Interviewer: A proline sits within a helix at this site, among hydrophobic and acidic side chains. The target is a histidine kinase dimerisation/phosphoacceptor domain-containing protein from Candidatus Marinimicrobia.

Its sequence is: MNNSSKSEENSISAEEHVSFVKLAQKVSHDLNNILFPILTGSELILENQSDKELIRECASDINEAVEKAIKILNDFIAKTQSITTKRNL

The starting nanobody, numbered sequentially, is: QVQLQESGGGLVQAGGSLRLSCVASGRIDERVKLVWFRQAPGKERKFVAAIIRKGPYYAESVKGRFTISRDNAKNTVHLQMNSLKPEDTAVYYCHSYDRPTMEAYWGKGTQVTVSS

In silico complex, binder last:
């Protein structure tokens, strides 16, 4: 919806909008950085299926990266829920 | 925090060789995973080679032709590319990550062009 309208209710301030955009940009950047170790690990596993030590190392990297991605997303959700709660009160 | 800079790209005829280097300006110890990716025009970045703990690992398309190595004294990773084919034409990127942060760092890339 168009946020340039002057609405007394349910509107997001210009400062809140800028803050949300910066949050979304940071989340996008952090997730992209975590996804490449996942890609690297999965490709190595697929190409080296008889190397058990490599598979263990790569799977561990993938698991660690996924845990961090989940945390990034949960933190993002919590911050946006705070905005939603204020608007519904 | 870590900056990576690739060098050694250029134009070479098929069958030729090039040696790429990636110099790091931050701490890179043996726990850091070092990976070469490449990106052909209009395509996604694809894995080429990696140094992870015990060994070098390679994409099937480059096995036997490319050799990755690390020089810890110079904080540098090398990719020796032999028997180059036109299909190897791409921008080659140096990439690193480690635990526990899993933060990734990228170089700006170096162009490799292989003419027939």
């Amino acid at each position: 919806m168009n946020n340039s309208s002057k609405s007394e209710e349910n509107s997001i301030s210009a400062e809140e909008h800028v803050s949300f955009v910066k949050l979304a940009q940071k989340v996008s950047h952090d997730l992209n950085n975590i996804l490449f170790p996942i890609l690297t690990g999965s490709e190595l596993i697929l190409e080296n299926q008889s190397d058990k030590e490599l598979i263990r190392e790569c799977a561990s990297d993938i698991n660690e990266a996924v845990e961090k991605a989940i945390k990034i997303l949960n933190d993002f959700i919590a911050k946006t829920q705070s905005i939603t709660t204020k608007r519904n009160l | 925090q870590v900056q990576l800079q690739e060098s050694g790209g250029g134009l070479v005829q098929a069958g030729g060789s090039l040696r790429l280097s990636c110099v790091a300006s931050g701490r890179i110890d043996e726990r850091v995973k070092l990976v070469w990716f490449r990106q052909a025009p209009g395509k996604e970045r694809k894995f080429v080679a990696a140094i992870i703990r015990k060994g070098p690992y390679y994409a099937e398309s480059v096995k036997g032709r490319f050799t990755i190595s690390r020089d810890n004294a110079k904080n540098t990773v090398h990719l020796q590319m032999n028997s180059l084919k036109p299909e190897d034409t791409a921008v080659y990127y140096c990439h690193s990550y480690d635990r526990p942060t899993m933060e990734a760092y990228w170089g700006k890339g170096t162009q490799v062009t292989v003419s027939s």

How should we read the results?

Designer: Every structure and outcome is computed, and no affinity is measured. Each mutant is compared with the best so far, the working design.

Interviewer: What does A104V do in the binder's CDR3 loop?

Designer: It gives a predicted gain and is carried forward. Alanine touches the target's Asn33, while valine also reaches Ile34 and that proline, Pro37. Its branched side chain probably covers this patch better.

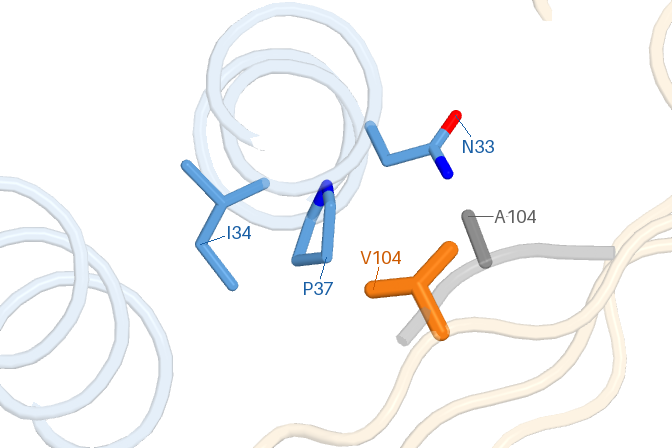
A104V beside the target's Asn33, Ile34 and Pro37, with the old side chain gray, the new orange and target residues blue. Here and below, any dashes link polar atoms that lie close in one sampled model; the description keeps to bonds found in a majority of the models.

Interviewer: What about R53P in CDR2, with Y97W and M102Q in CDR3?

Designer: The predicted loss is large. Proline abandons the target's Glu57, tryptophan keeps Pro37 but loses Asp61, and glutamine only grazes the helix methionine lay against. No single mutation can be blamed.

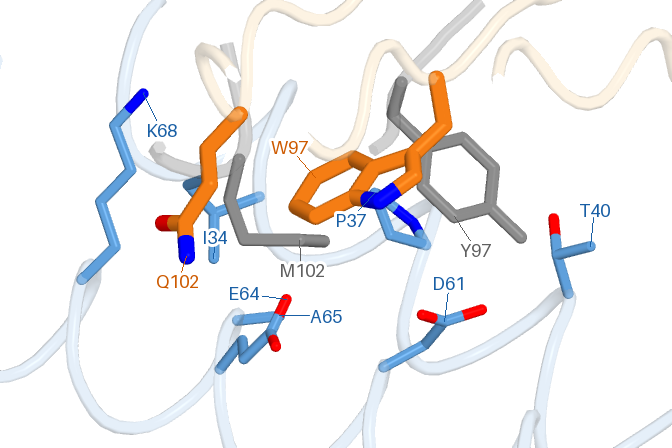
M102Q and Y97W near the target's Pro37, Asp61, Glu64 and Lys68.

Interviewer: And Y97L, P100T and M102Q, all in CDR3?

Designer: This mutant underperforms badly in silico. No reliable pose emerges, so I cannot trace new contacts. Replacing both residues that cover the target's Pro37, along with a loop-stiffening proline, may unsettle CDR3.

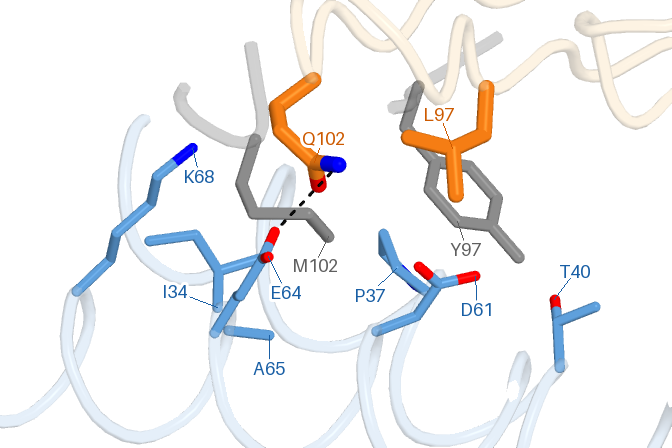
M102Q and Y97L with the target's Pro37, Asp61 and Glu64.

Interviewer: How do G55S, P56L and Y57S fare in CDR2?

Designer: Together they are predicted to improve binding, and all join the working design. Tyrosine lay across the target's Leu44, Asn48 and Leu54 and hydrogen-bonded to Asp51. Now the binder's Ser55 bonds to Asp51, its Leu56 backbone to Asn48, and its Ser57 to the Glu43 backbone. Framework Lys63 also pairs with the target's Glu47. Losing the ring and the proline may let the loop reseat.

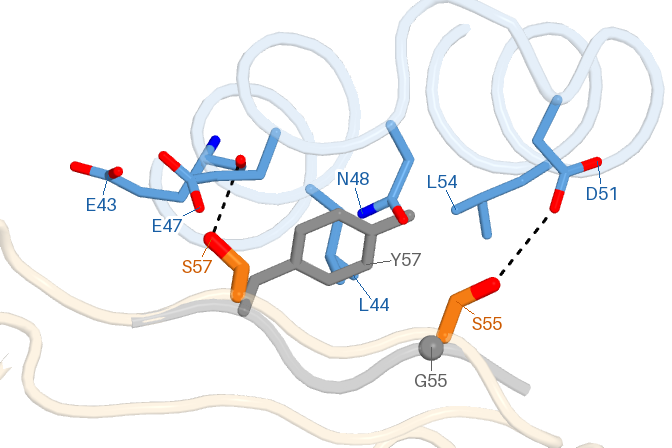
Y57S and G55S near the target's Glu43, Leu44 and Asp51, with the old binder laid onto the new pose.

Interviewer: Next, R53G and Y58F in CDR2, with Y97W?

Designer: They are predicted to impair binding sharply. Glycine removes arginine's salt bridge to the target's Glu57. Tryptophan adds contact with Thr40 but loses tyrosine's hydrogen bond to Asp61, while position 58 still just brushes Glu47. The extra surface apparently fails to compensate.

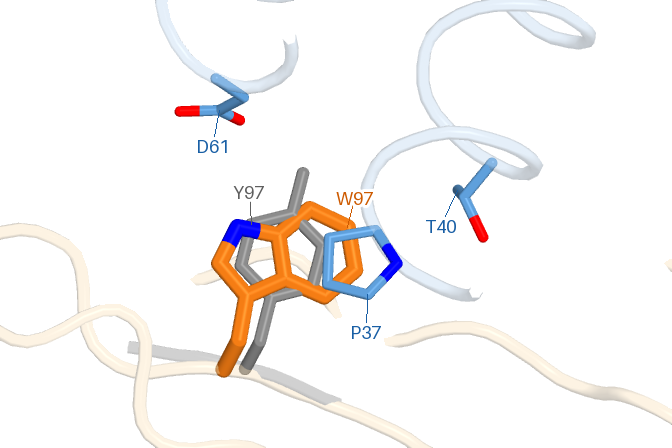
Y97W beside the target's Pro37, Thr40 and Asp61.

Interviewer: What happens with Y58H, Y97G and, in CDR3, E103K?

Designer: Predicted binding is about unchanged, so the working design stays. Glycine gives up the target's Pro37 and Asp61, lysine drops a faint contact with Lys68, and histidine remains marginal at Glu47. The contacts don't explain this tolerance, but the binder's Tyr97 seems dispensable here.

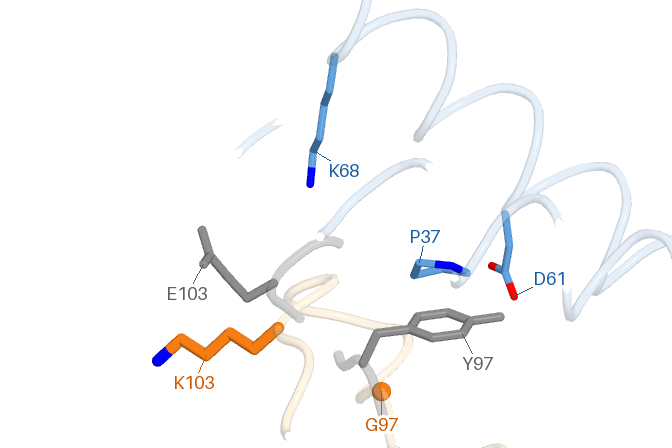
Y97G and E103K with the target's Pro37, Asp61 and Lys68.

Interviewer: And R31K in CDR1, A50L in CDR2, and Y97N?

Designer: A large predicted loss. Lysine drops arginine's faint touch on the target's Glu57, leucine meets Leu44 as alanine did, and asparagine keeps Pro37 but not Asp61. Since glycine is tolerated at 97, losing that ring is an incomplete explanation; the leucine may crowd its neighbours.

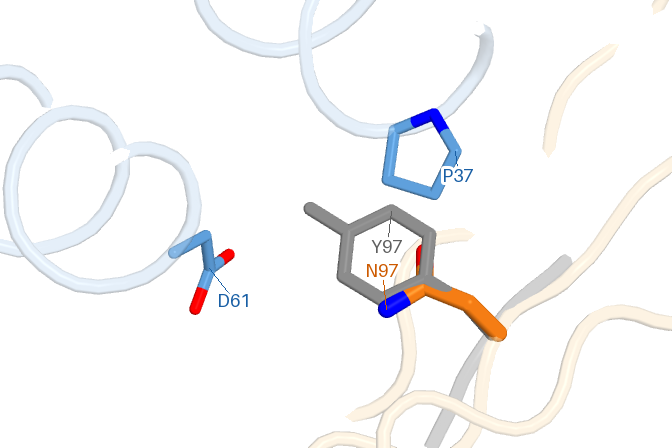
Y97N near the target's Pro37 and Asp61.

Interviewer: What of V35L in CDR1, with S55Y and V104N?

Designer: The trio is predicted to diminish binding greatly, and no dependable pose is found. The valines covered the target's Thr40 and Pro37, and serine bonded to Asp51. Added bulk, or polarity against the proline, could disrupt that fit.

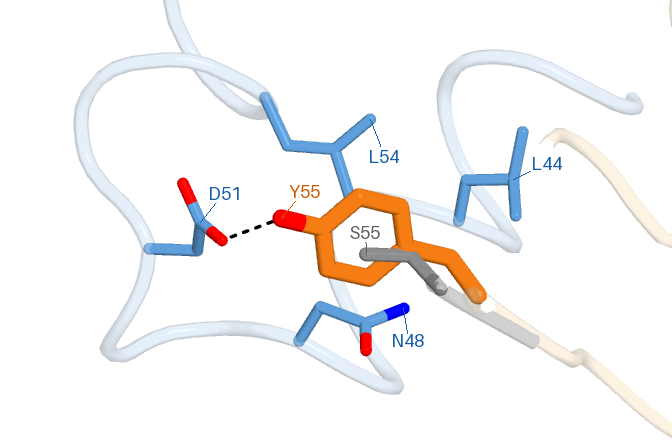
S55Y with the target's Leu44, Asn48, Asp51 and Leu54.

Interviewer: How about L56D, S57E and P100G?

Designer: In silico, the mutant underperforms by a wide margin. Its placement is uncertain, but the acids replace residues that sat by the target's Asn48, Glu43 and Glu47, so repulsion is plausible. Glycine may also loosen CDR3.

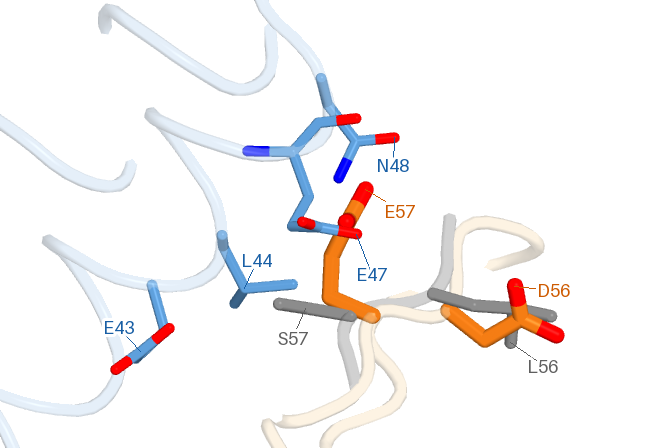
S57E and L56D near the target's Glu43, Glu47 and Asn48, with the mutant laid onto the earlier design's pose.

Interviewer: Then R31K, L56V and Y97P?

Designer: These bring a plain predicted loss. Valine preserves the backbone bond to the target's Asn48, but lysine leaves Glu57, and proline retains Pro37 without Asp61. Proline might also distort CDR3, though nothing isolates that.

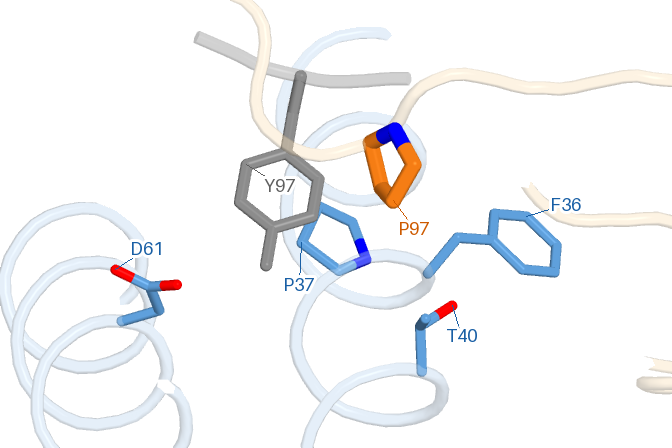
Y97P among the target's Phe36, Pro37, Thr40 and Asp61.

Interviewer: What do R53W and L56K do alongside H95Y in CDR3?

Designer: They are predicted to impair binding severely. Tyrosine sits more fully on the target's Phe36 and Pro37 than histidine, and lysine keeps the backbone bond to Asn48. Tryptophan, however, cannot replace the salt bridge to Glu57. Every mutant replacing the binder's Arg53 has fallen far, suggesting its charge helps.

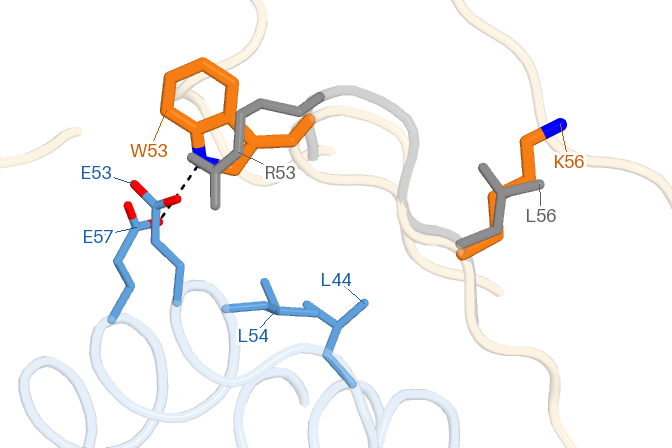
L56K and R53W with the target's Leu44, Glu53, Leu54 and Glu57.

Interviewer: And V35H, H95V and Y97W?

Designer: The result is a steep predicted loss. The new histidine adds a hydrogen bond to the target's Thr40, valine loses light contacts around Phe36, and tryptophan touches Asp61 without bonding. Tryptophan at 97 keeps appearing in poor mutants and may be too bulky, though it never comes alone.

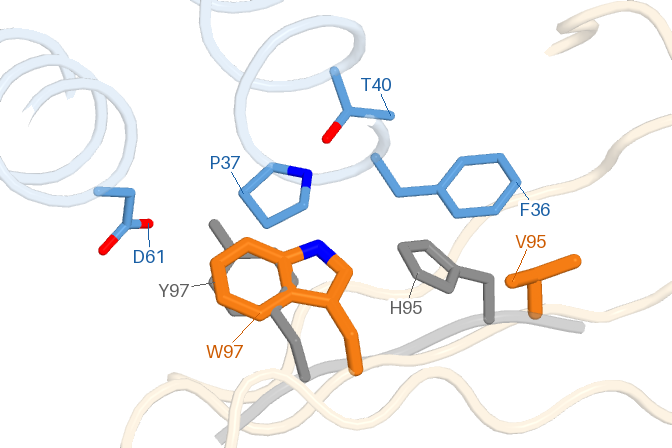
Y97W and H95V near the target's Phe36, Pro37, Thr40 and Asp61.

Interviewer: What does Y58F do by itself?

Designer: It makes no real predicted difference and is not kept. A faint contact with the target's Glu47 becomes a hydrogen bond from the binder's backbone, so tyrosine's hydroxyl appears unnecessary.

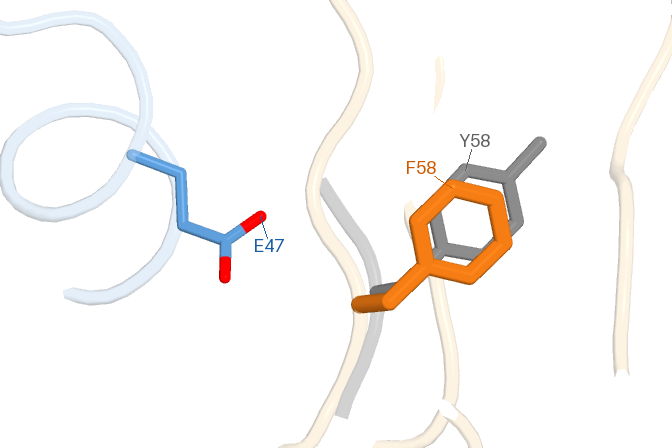
Y58F beside the target's Glu47.

Interviewer: And I52Y alone, in CDR2?

Designer: It performs about level in silico, so it is set aside. Tyrosine keeps isoleucine's contacts with the target's Leu44 and Leu54 and hydrogen-bonds to Glu57. The binder's Arg99 gains a salt bridge to that glutamate, but its Lys33 loses one, and its Tyr97 stops bonding to Asp61. These trades may cancel.

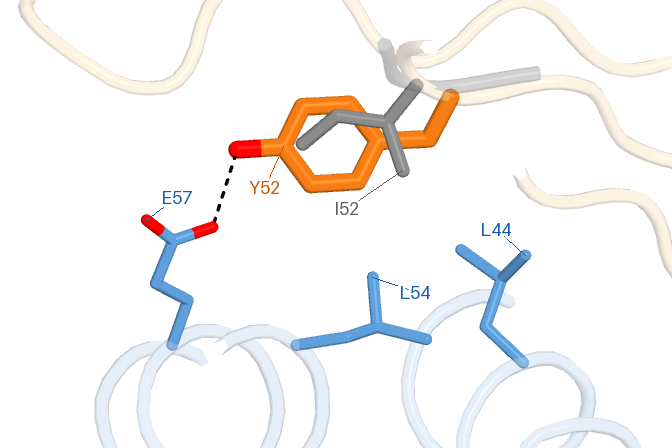
I52Y with the target's Leu44, Leu54 and Glu57.

Interviewer: What if I52Y comes with nearby K54E and with M102Q?

Designer: That combination is predicted to boost binding and becomes the working design. Tyrosine again bonds to the target's Glu57, and binder position 54 makes no lasting contact either way. Glutamine trades methionine's nonpolar contacts, including Pro37, for hydrogen bonds to Glu64 and Lys68; an amide can donate to one and accept from the other. Since I52Y alone is neutral, the gain probably needs at least one companion, although M102Q also appears in two poor mutants.

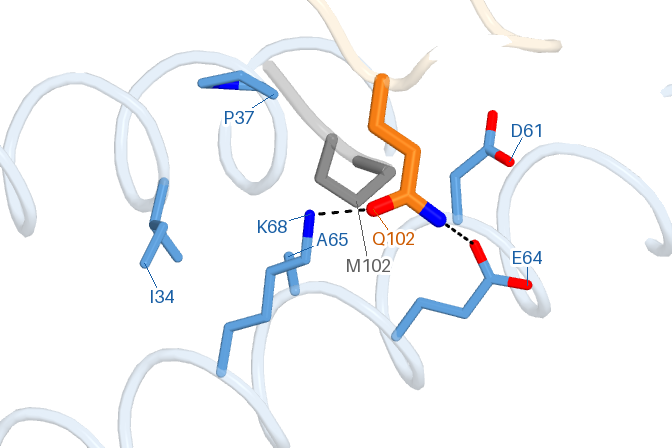
M102Q near the target's Pro37, Glu64 and Lys68.

Interviewer: How do K33I in CDR1, S57I and H95I fare?

Designer: They are predicted to diminish binding heavily. Position 33 loses its salt bridge to the target's Asp61, and 57 its hydrogen bond to the Glu43 backbone, while 95 sits more firmly on Phe36. Hydrocarbon seems a poor substitute for those polar partners.

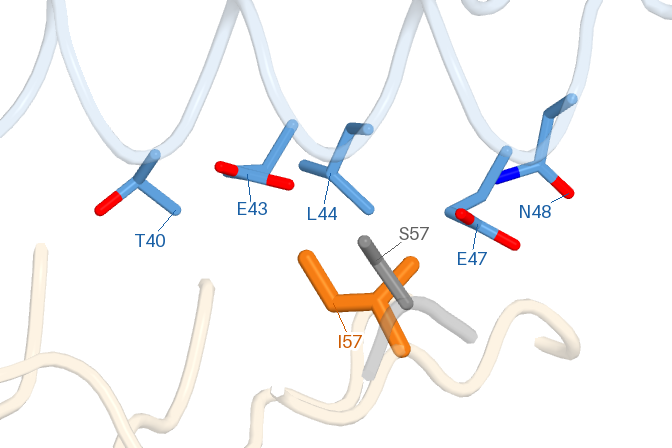
S57I beside the target's Glu43, Leu44 and Glu47.

Interviewer: Which design comes out best?

Designer: The one carrying I52Y, K54E, G55S, P56L, Y57S, M102Q and A104V. It far outperforms the start in silico, with a confidently predicted interface.

Its sequence is: QVQLQESGGGLVQAGGSLRLSCVASGRIDERVKLVWFRQAPGKERKFVAAIYRESLSYAESVKGRFTISRDNAKNTVHLQMNSLKPEDTAVYYCHSYDRPTQEVYWGKGTQVTVSS

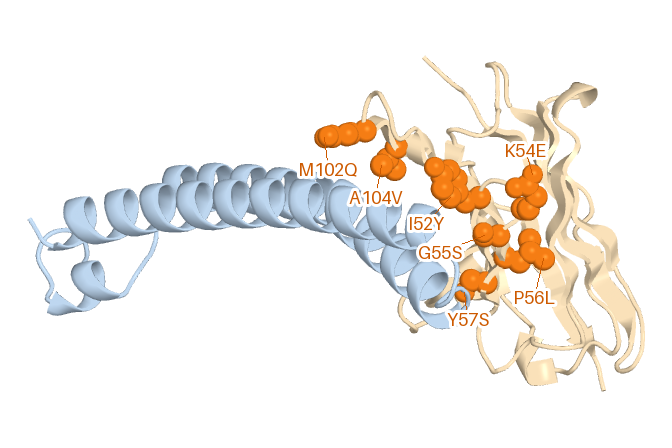
The whole final complex, with the target pale blue, the binder pale orange and side chains that differ from the start as orange spheres.

Interviewer: What does this target want from a binder?

Designer: The predictions favor hydrophobic cover along its helices. The binder's Val104 sits at the target's Asn33, Tyr97 at Pro37 and Val35 at Thr40, while framework Phe37 and Trp106 meet Phe36. The binder's Tyr52 spans the target's Leu44 and Leu54.

They also favor positive partners for the acids: the binder's Lys33, Arg53 and Arg99 for the target's Glu57 and Asp61, and its Lys63 for Glu47. Small polar serines suit binder positions 55 and 57, and glutamine at 102 can bridge the target's Glu64 and Lys68. Positions 56 and 58 bond through their backbones.

They disfavor removing the charges at binder positions 33 and 53, putting acids at 56 and 57, or adding bulk at 35 and 97. Those warnings come from combined mutations, so each remains an inference.